The target is a NIPSNAP domain-containing protein from a Deltaproteobacteria bacterium.

Target sequence: MIFIAFASFPQAHLKEAATAFLSLKTLPPSIQRRGPYFKIEEGSEIEIITFYEFSADYNDKAKKFLESRYKSFADVPNFSVRIEPRMDMQEALLKLQIKQQ

Starting nanobody, numbered sequentially along the chain: QVQLQESGGGLVQPGGSLRLSCSASGSIGSVKQSGWYRQALGKQRELVANIFGSGRTYYIDSVKGRFTISRDNAKNMVYLQMNSLKPEDTAVYFCNAIILRPGSSYSTIKYWGQGTQVTVSS

Predicted complex (target, then binder):
Amino acid sequence: MIFIAFASFPQAHLKEAATAFLSLKTLPPSIQRRGPYFKIEEGSEIEIITFYEFSADYNDKAKKFLESRYKSFADVPNFSVRIEPRMDMQEALLKLQIKQQ
Amino acid sequence: QVQLQESGGGLVQPGGSLRLSCSASGSIGSVKQSGWYRQALGKQRELVANIFGSGRTYYIDSVKGRFTISRDNAKNMVYLQMNSLKPEDTAVYFCNAIILRPGSSYSTIKYWGQGTQVTVSS
């Protein structure tokens, strides 16, 4: 299981976003992070993609942890995040087998 | 879909006042933040004022004490009262909102208005 976080904020508020990021608690060992990965272009907002990988049985705990994690950014002006679940190919094939039943 | 529309811009003399309004229409979820940005000719868009879900406000230093952001959640309106206007306040002013995505507890969408011109000229 994986959650993908798509975040954005104005370049002018990098200090506030960085302060919020540095205040984050360490991720539990059951969640592996890839990134953050940045898209930075002149005149545009900073766009960030982060991947959070975990076993499917950890899904509810991972969701609650990431919920709390992104609340730390509530005071960053114009900060926005979209969190989307994805499954890997093996999980997708298993789900499709269940639907065949 | 949410649409934001600014109004209240215009031409004013230095020392004058204007009140900008931003109306939100459409399928409006929970508003997490609202703000006013401005873009002067040849410059990047900059934050002017922001109001957070808590009601806390933020202003850039150049407008503190002169500008006031406020909101009316019942009417889906955000306002910017601009007093003691200066030529350097001349810009296109955009309202912005961070709105909760339907069916989510924190995934949000950013919306922008089309802008309203404010010109401060002697």

Every structure and every change in binding described here is computed, and none is measured.

## Design 1: Y106F

Problem: What happens when Y106F removes a hydroxyl from the binder's CDR3?

Solution: The mutation is predicted to be helpful and joins the baseline. Tyr106 rests against the target's Glu67 and Ile83, while Phe106 also reaches Tyr70 and Val81. A less polar ring probably suits this partly hydrophobic patch.

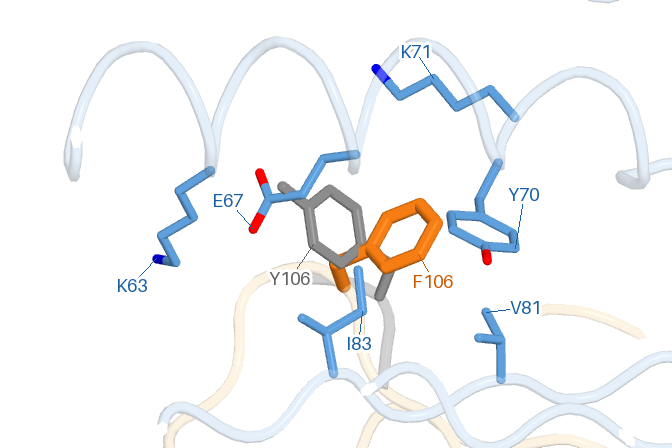
Y106F, with the old side chain gray, the new one orange and target residues blue, including Glu67, Tyr70, Val81 and Ile83. These views use one predicted model apiece and draw its polar contacts as dashes; only those that persist from model to model count as bonds in the text.

## Design 2: Q33I

Problem: How does CDR1 respond to the hydrophobic swap Q33I?

Solution: This is a far poorer predicted binder. Gln33 hydrogen-bonds to the target backbone at Ala74, Val76 and Asn78. Isoleucine's side chain cannot, which may explain why no reliable complex emerges.

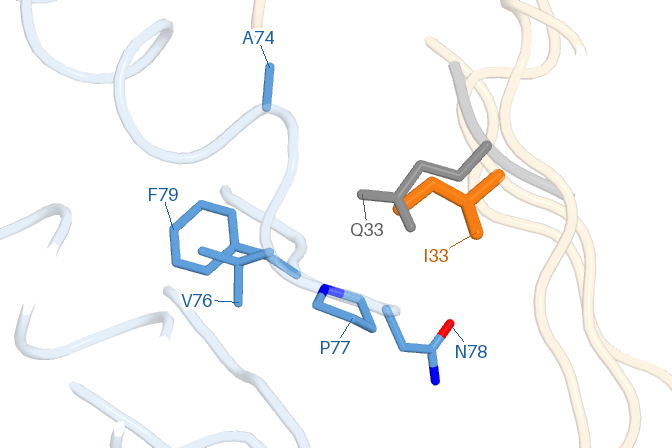
Q33I beside target Ala74, Val76 and Asn78.

## Design 3: F52L

Problem: What if F52L makes an aromatic CDR2 residue aliphatic?

Solution: The design is inferior by the score. Phe52 lies against the target's Asp75 and Pro77. Leucine may fit there less well, but the new complex is too uncertain to tell.

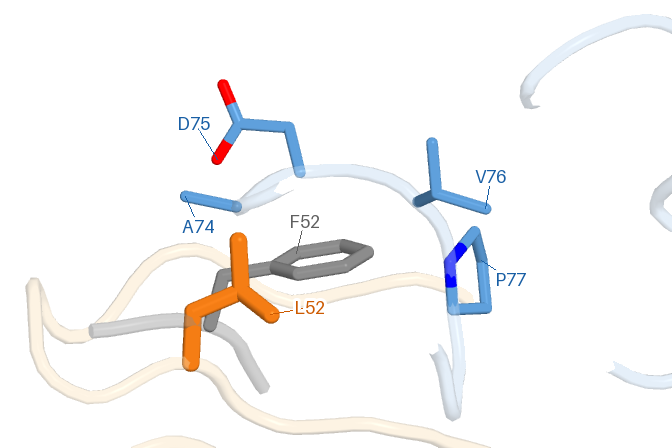
F52L near target Asp75 and Pro77.

## Design 4: Q33V/F106M

Problem: How does Q33V/F106M fare, with valine in CDR1 and flexible methionine in CDR3?

Solution: The pair is predicted to be very harmful. It removes Gln33's bonds to the target backbone along with Phe106's ring, and the binder cannot be placed reliably. Neither mutation can be blamed alone, though the result echoes Q33I.

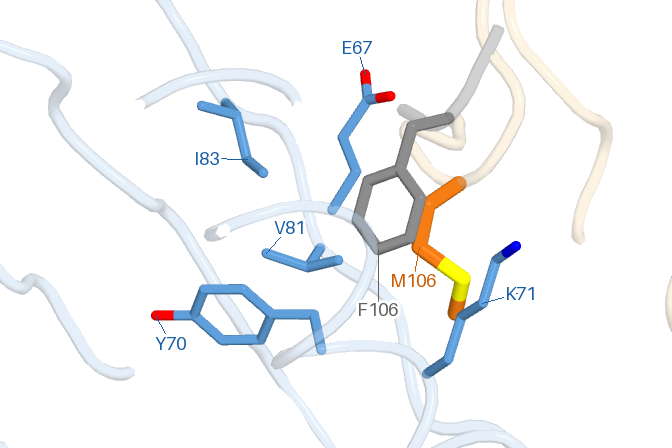
F106M among target Glu67, Tyr70, Val81 and Ile83.

## Design 5: K110I

Problem: What follows when K110I takes a positive charge out of CDR3?

Solution: Predicted binding is much poorer. Lys110 forms a salt bridge with the target's Glu45 and hydrogen bonds with its Ser8 and Asn78. Isoleucine has no equivalent groups, a likely reason the model finds no convincing arrangement.

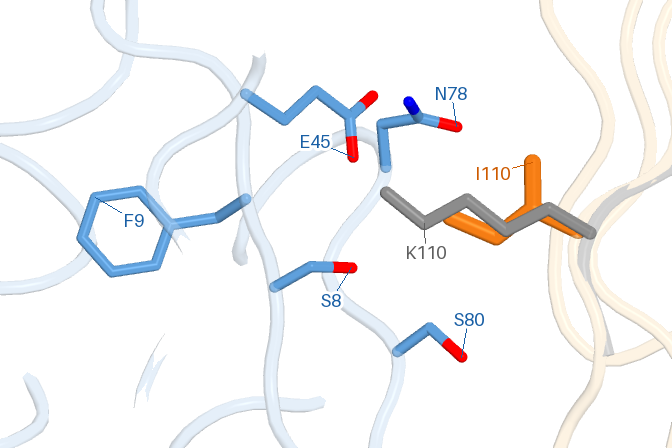
K110I with target Ser8, Glu45 and Asn78.

## Design 6: F52H

Problem: How does a smaller, polar ring do in CDR2, through F52H?

Solution: It is far superior by the score and becomes the baseline. His52 gives up phenylalanine's packing and only grazes the target's Ala74. Elsewhere, the binder's Gln33 trades a backbone bond at target Val76 for one at Phe79. Framework Tyr37 gains a hydrogen bond to target Glu45, and framework Gln44 meets target Gly43, although Phe106 loses the target's Tyr70 and Val81. The benefit seems to come from the whole binder settling differently.

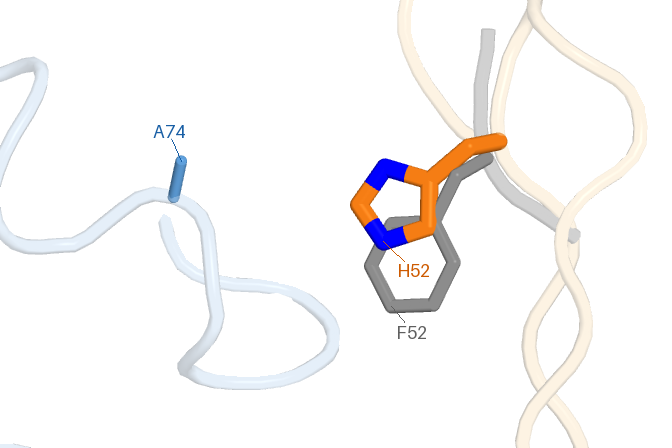
F52H near target Ala74, with the old binder overlaid on the new pose.

## Design 7: N50L

Problem: What does N50L do by replacing a CDR2 amide with a similarly sized hydrocarbon?

Solution: It makes a much poorer predicted binder, with no trustworthy placement. Asn50 touches and hydrogen-bonds to the target's Asn78, so polarity probably matters here as well as shape.

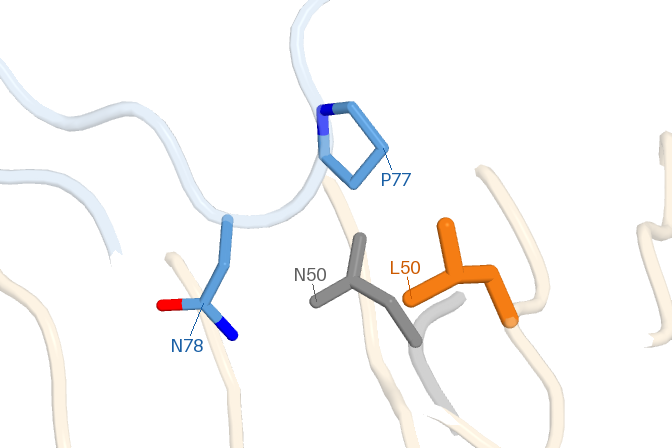
N50L beside target Pro77 and Asn78.

## Design 8: Q33S

Problem: What if Q33S shortens this CDR1 side chain but keeps it polar?

Solution: The mutation is predicted to be very harmful. In the baseline, Gln33 bonds to the target backbone at Asn78 and Phe79. Serine may be too short to reach, though its complex is too uncertain to show this.

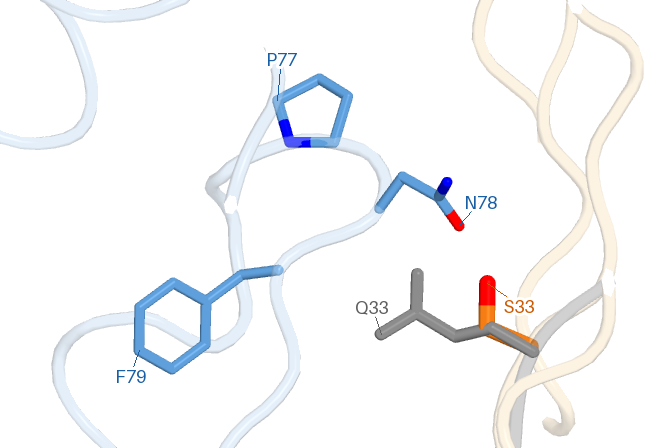
Q33S facing target Asn78 and Phe79.

## Design 9: G29S/R101E

Problem: What comes of G29S/R101E, a small CDR1 addition plus a CDR3 charge reversal?

Solution: This is a better predicted binder, and both mutations carry forward. Position 29 has no consistent target contact before or after. Glu101 stays against the target's Arg82 but loses arginine's salt bridge to Glu84 and bond to the Ile83 backbone. A negative charge beside Arg82 may compensate, or Ser29 may steady its loop; their effects cannot be separated.

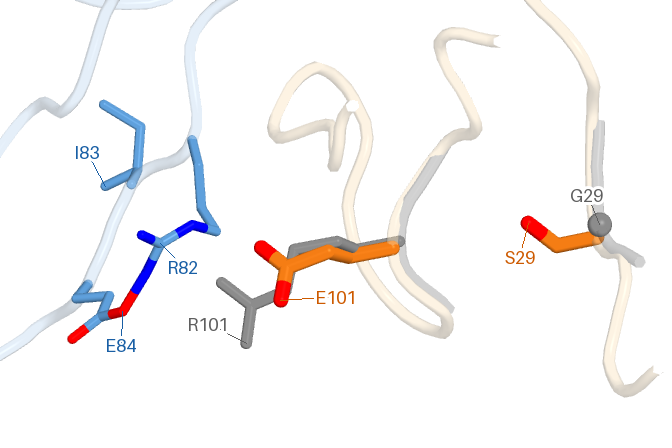
G29S/R101E with target Arg82, Ile83 and Glu84.

## Design 10: S105E

Problem: How does another CDR3 acid, from S105E, affect the design?

Solution: It is inferior by the score. Ser105 hydrogen-bonds to the target's Glu67, whereas Glu105 makes no lasting contact, plausibly because the two acids repel.

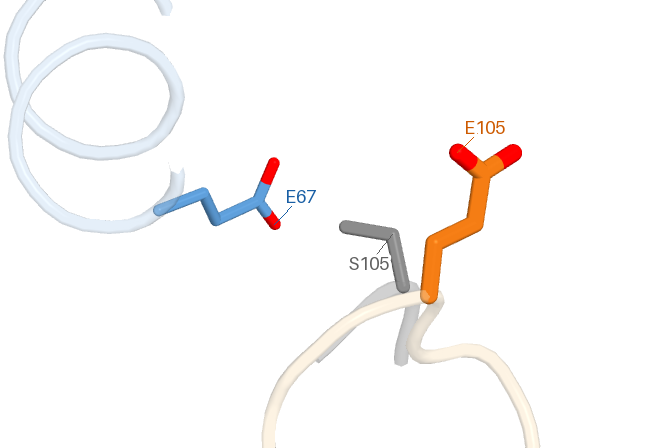
S105E and target Glu67.

## Design 11: Q33L/Y58L

Problem: What happens when Q33L/Y58L puts leucine in both CDR1 and CDR2?

Solution: Predicted binding falls sharply, and no dependable complex forms. Leucine can reproduce neither Gln33's bonds to the target backbone nor Tyr58's bond to target His13. Earlier results cast suspicion on position 33, but either mutation could contribute.

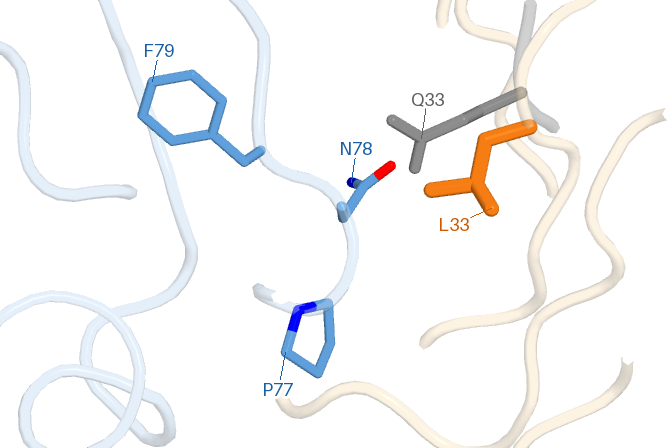
Q33L near target Pro77, Asn78 and Phe79.

## Design 12: F106R

Problem: What if F106R exchanges the CDR3 ring for a long, charged side chain?

Solution: The exchange is predicted to be harmful. Phe106 now sits against the target's Leu66, Glu67 and Ile83, while Arg106 meets its Glu67, Tyr70 and Lys71. Leaving two hydrophobic partners and approaching Lys71's like charge probably both carry a cost.

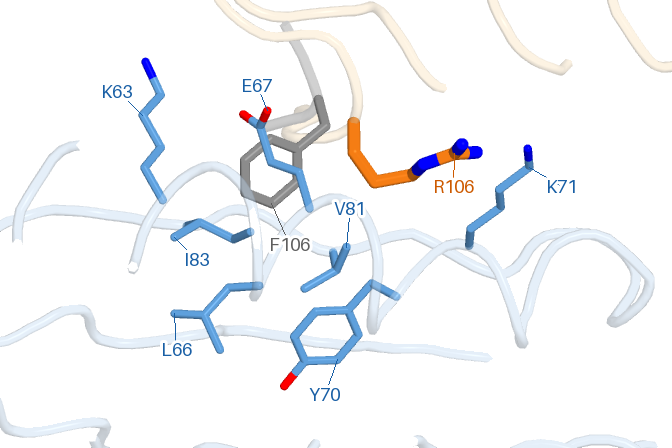
F106R among target Leu66, Glu67, Tyr70, Lys71 and Ile83.

## Design 13: S107G

Problem: What is the effect of removing a CDR3 side chain with S107G?

Solution: The result is a poorer predicted binder. Ser107 leans on the target's Ile83 and bonds to its backbone, while glycine only brushes Val81 and Ile83. The loop probably loses some grip on this strand.

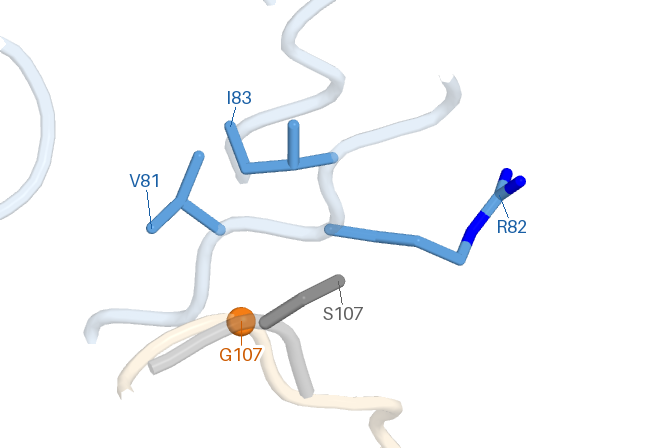
S107G along target Val81, Arg82 and Ile83.

## Design 14: Y58S

Problem: How does Y58S fare, dropping a CDR2 ring but keeping a hydroxyl?

Solution: It is predicted to be harmless, but offers no clear gain and is not kept. Tyr58 bonds to the target's His13 and rests on His13 and Pro77, whereas serine only skims Pro77. New contacts from the binder's Asn50 to target Pro77, and from His52 to target Ala74 and Asp75, may offset the loss.

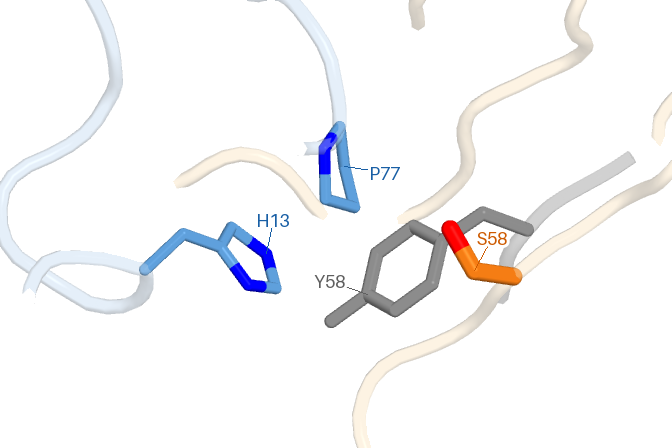
Y58S beside target His13 and Pro77.

## Design 15: G35Y

Problem: What happens when G35Y adds a bulky ring to CDR1?

Solution: By the score, the design is far inferior. Gly35 scarcely reaches the target's Asn78, while Tyr35 presses against it and bonds to its backbone. However, the binder's Gln33 loses its backbone bonds and Tyr37 loses its bond to target Glu45, suggesting that the ring crowds out more valuable contacts.

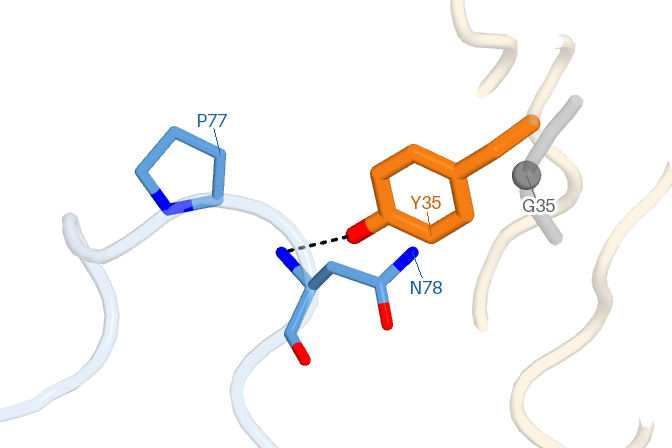
G35Y next to target Pro77 and Asn78.

## Design 16: Y58Q

Problem: What if Y58Q replaces the CDR2 tyrosine with a flexible amide?

Solution: The mutation is predicted to be very harmful. Gln58 keeps contact with the target's Pro77 but bonds to the Asp75 backbone instead of His13. The binder's Gln33 shifts partners, and its Tyr37 lets go of target Glu45. Since serine is tolerated here, this rearrangement is a likelier cause than the missing ring.

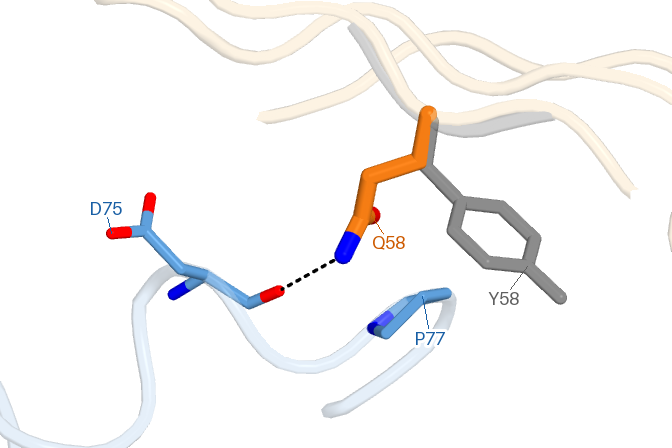
Y58Q with target Asp75 and Pro77, the old binder overlaid on the new pose.

## What this target wants

The best design carries G29S/F52H/R101E/Y106F and is a far better predicted binder than the starting nanobody.

Final sequence: QVQLQESGGGLVQPGGSLRLSCSASGSISSVKQSGWYRQALGKQRELVANIHGSGRTYYIDSVKGRFTISRDNAKNMVYLQMNSLKPEDTAVYFCNAIILEPGSSFSTIKYWGQGTQVTVSS

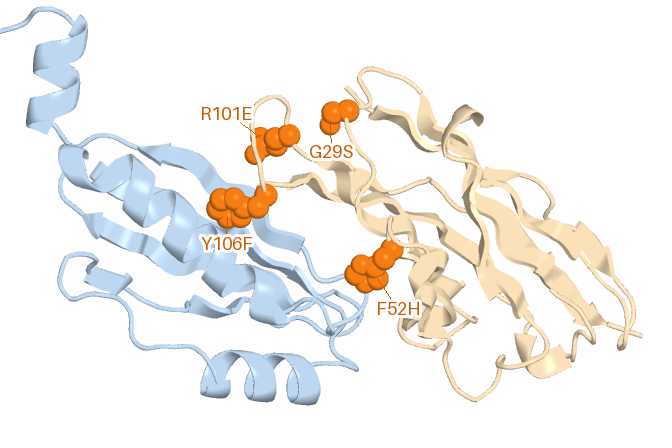
The final complex, with the target pale blue, the binder pale orange and the mutated side chains as orange spheres.

The predictions favor a polar network around the target's Asn78, which receives hydrogen bonds from the binder's Gln33, Tyr37, Asn50, Asn96 and Lys110. They favor keeping a long amide at 33, a short amide at 50, and a positive charge at 110 to pair with target Glu45.

Along CDR3, they favor serines at 105 and 107, bonding to target Glu67 and the Ile83 backbone, with a hydrophobic phenylalanine between them. Histidine is preferred at 52 despite little direct contact, and Ser29 and Glu101 are supported only as a pair. Position 58 accepts tyrosine or serine.

The predictions argue against hydrophobic replacements in the polar network, bulk at 35, leucine at 52, glutamine at 58, glycine at 107, and charges at 105 or 106 that approach like charges on the target.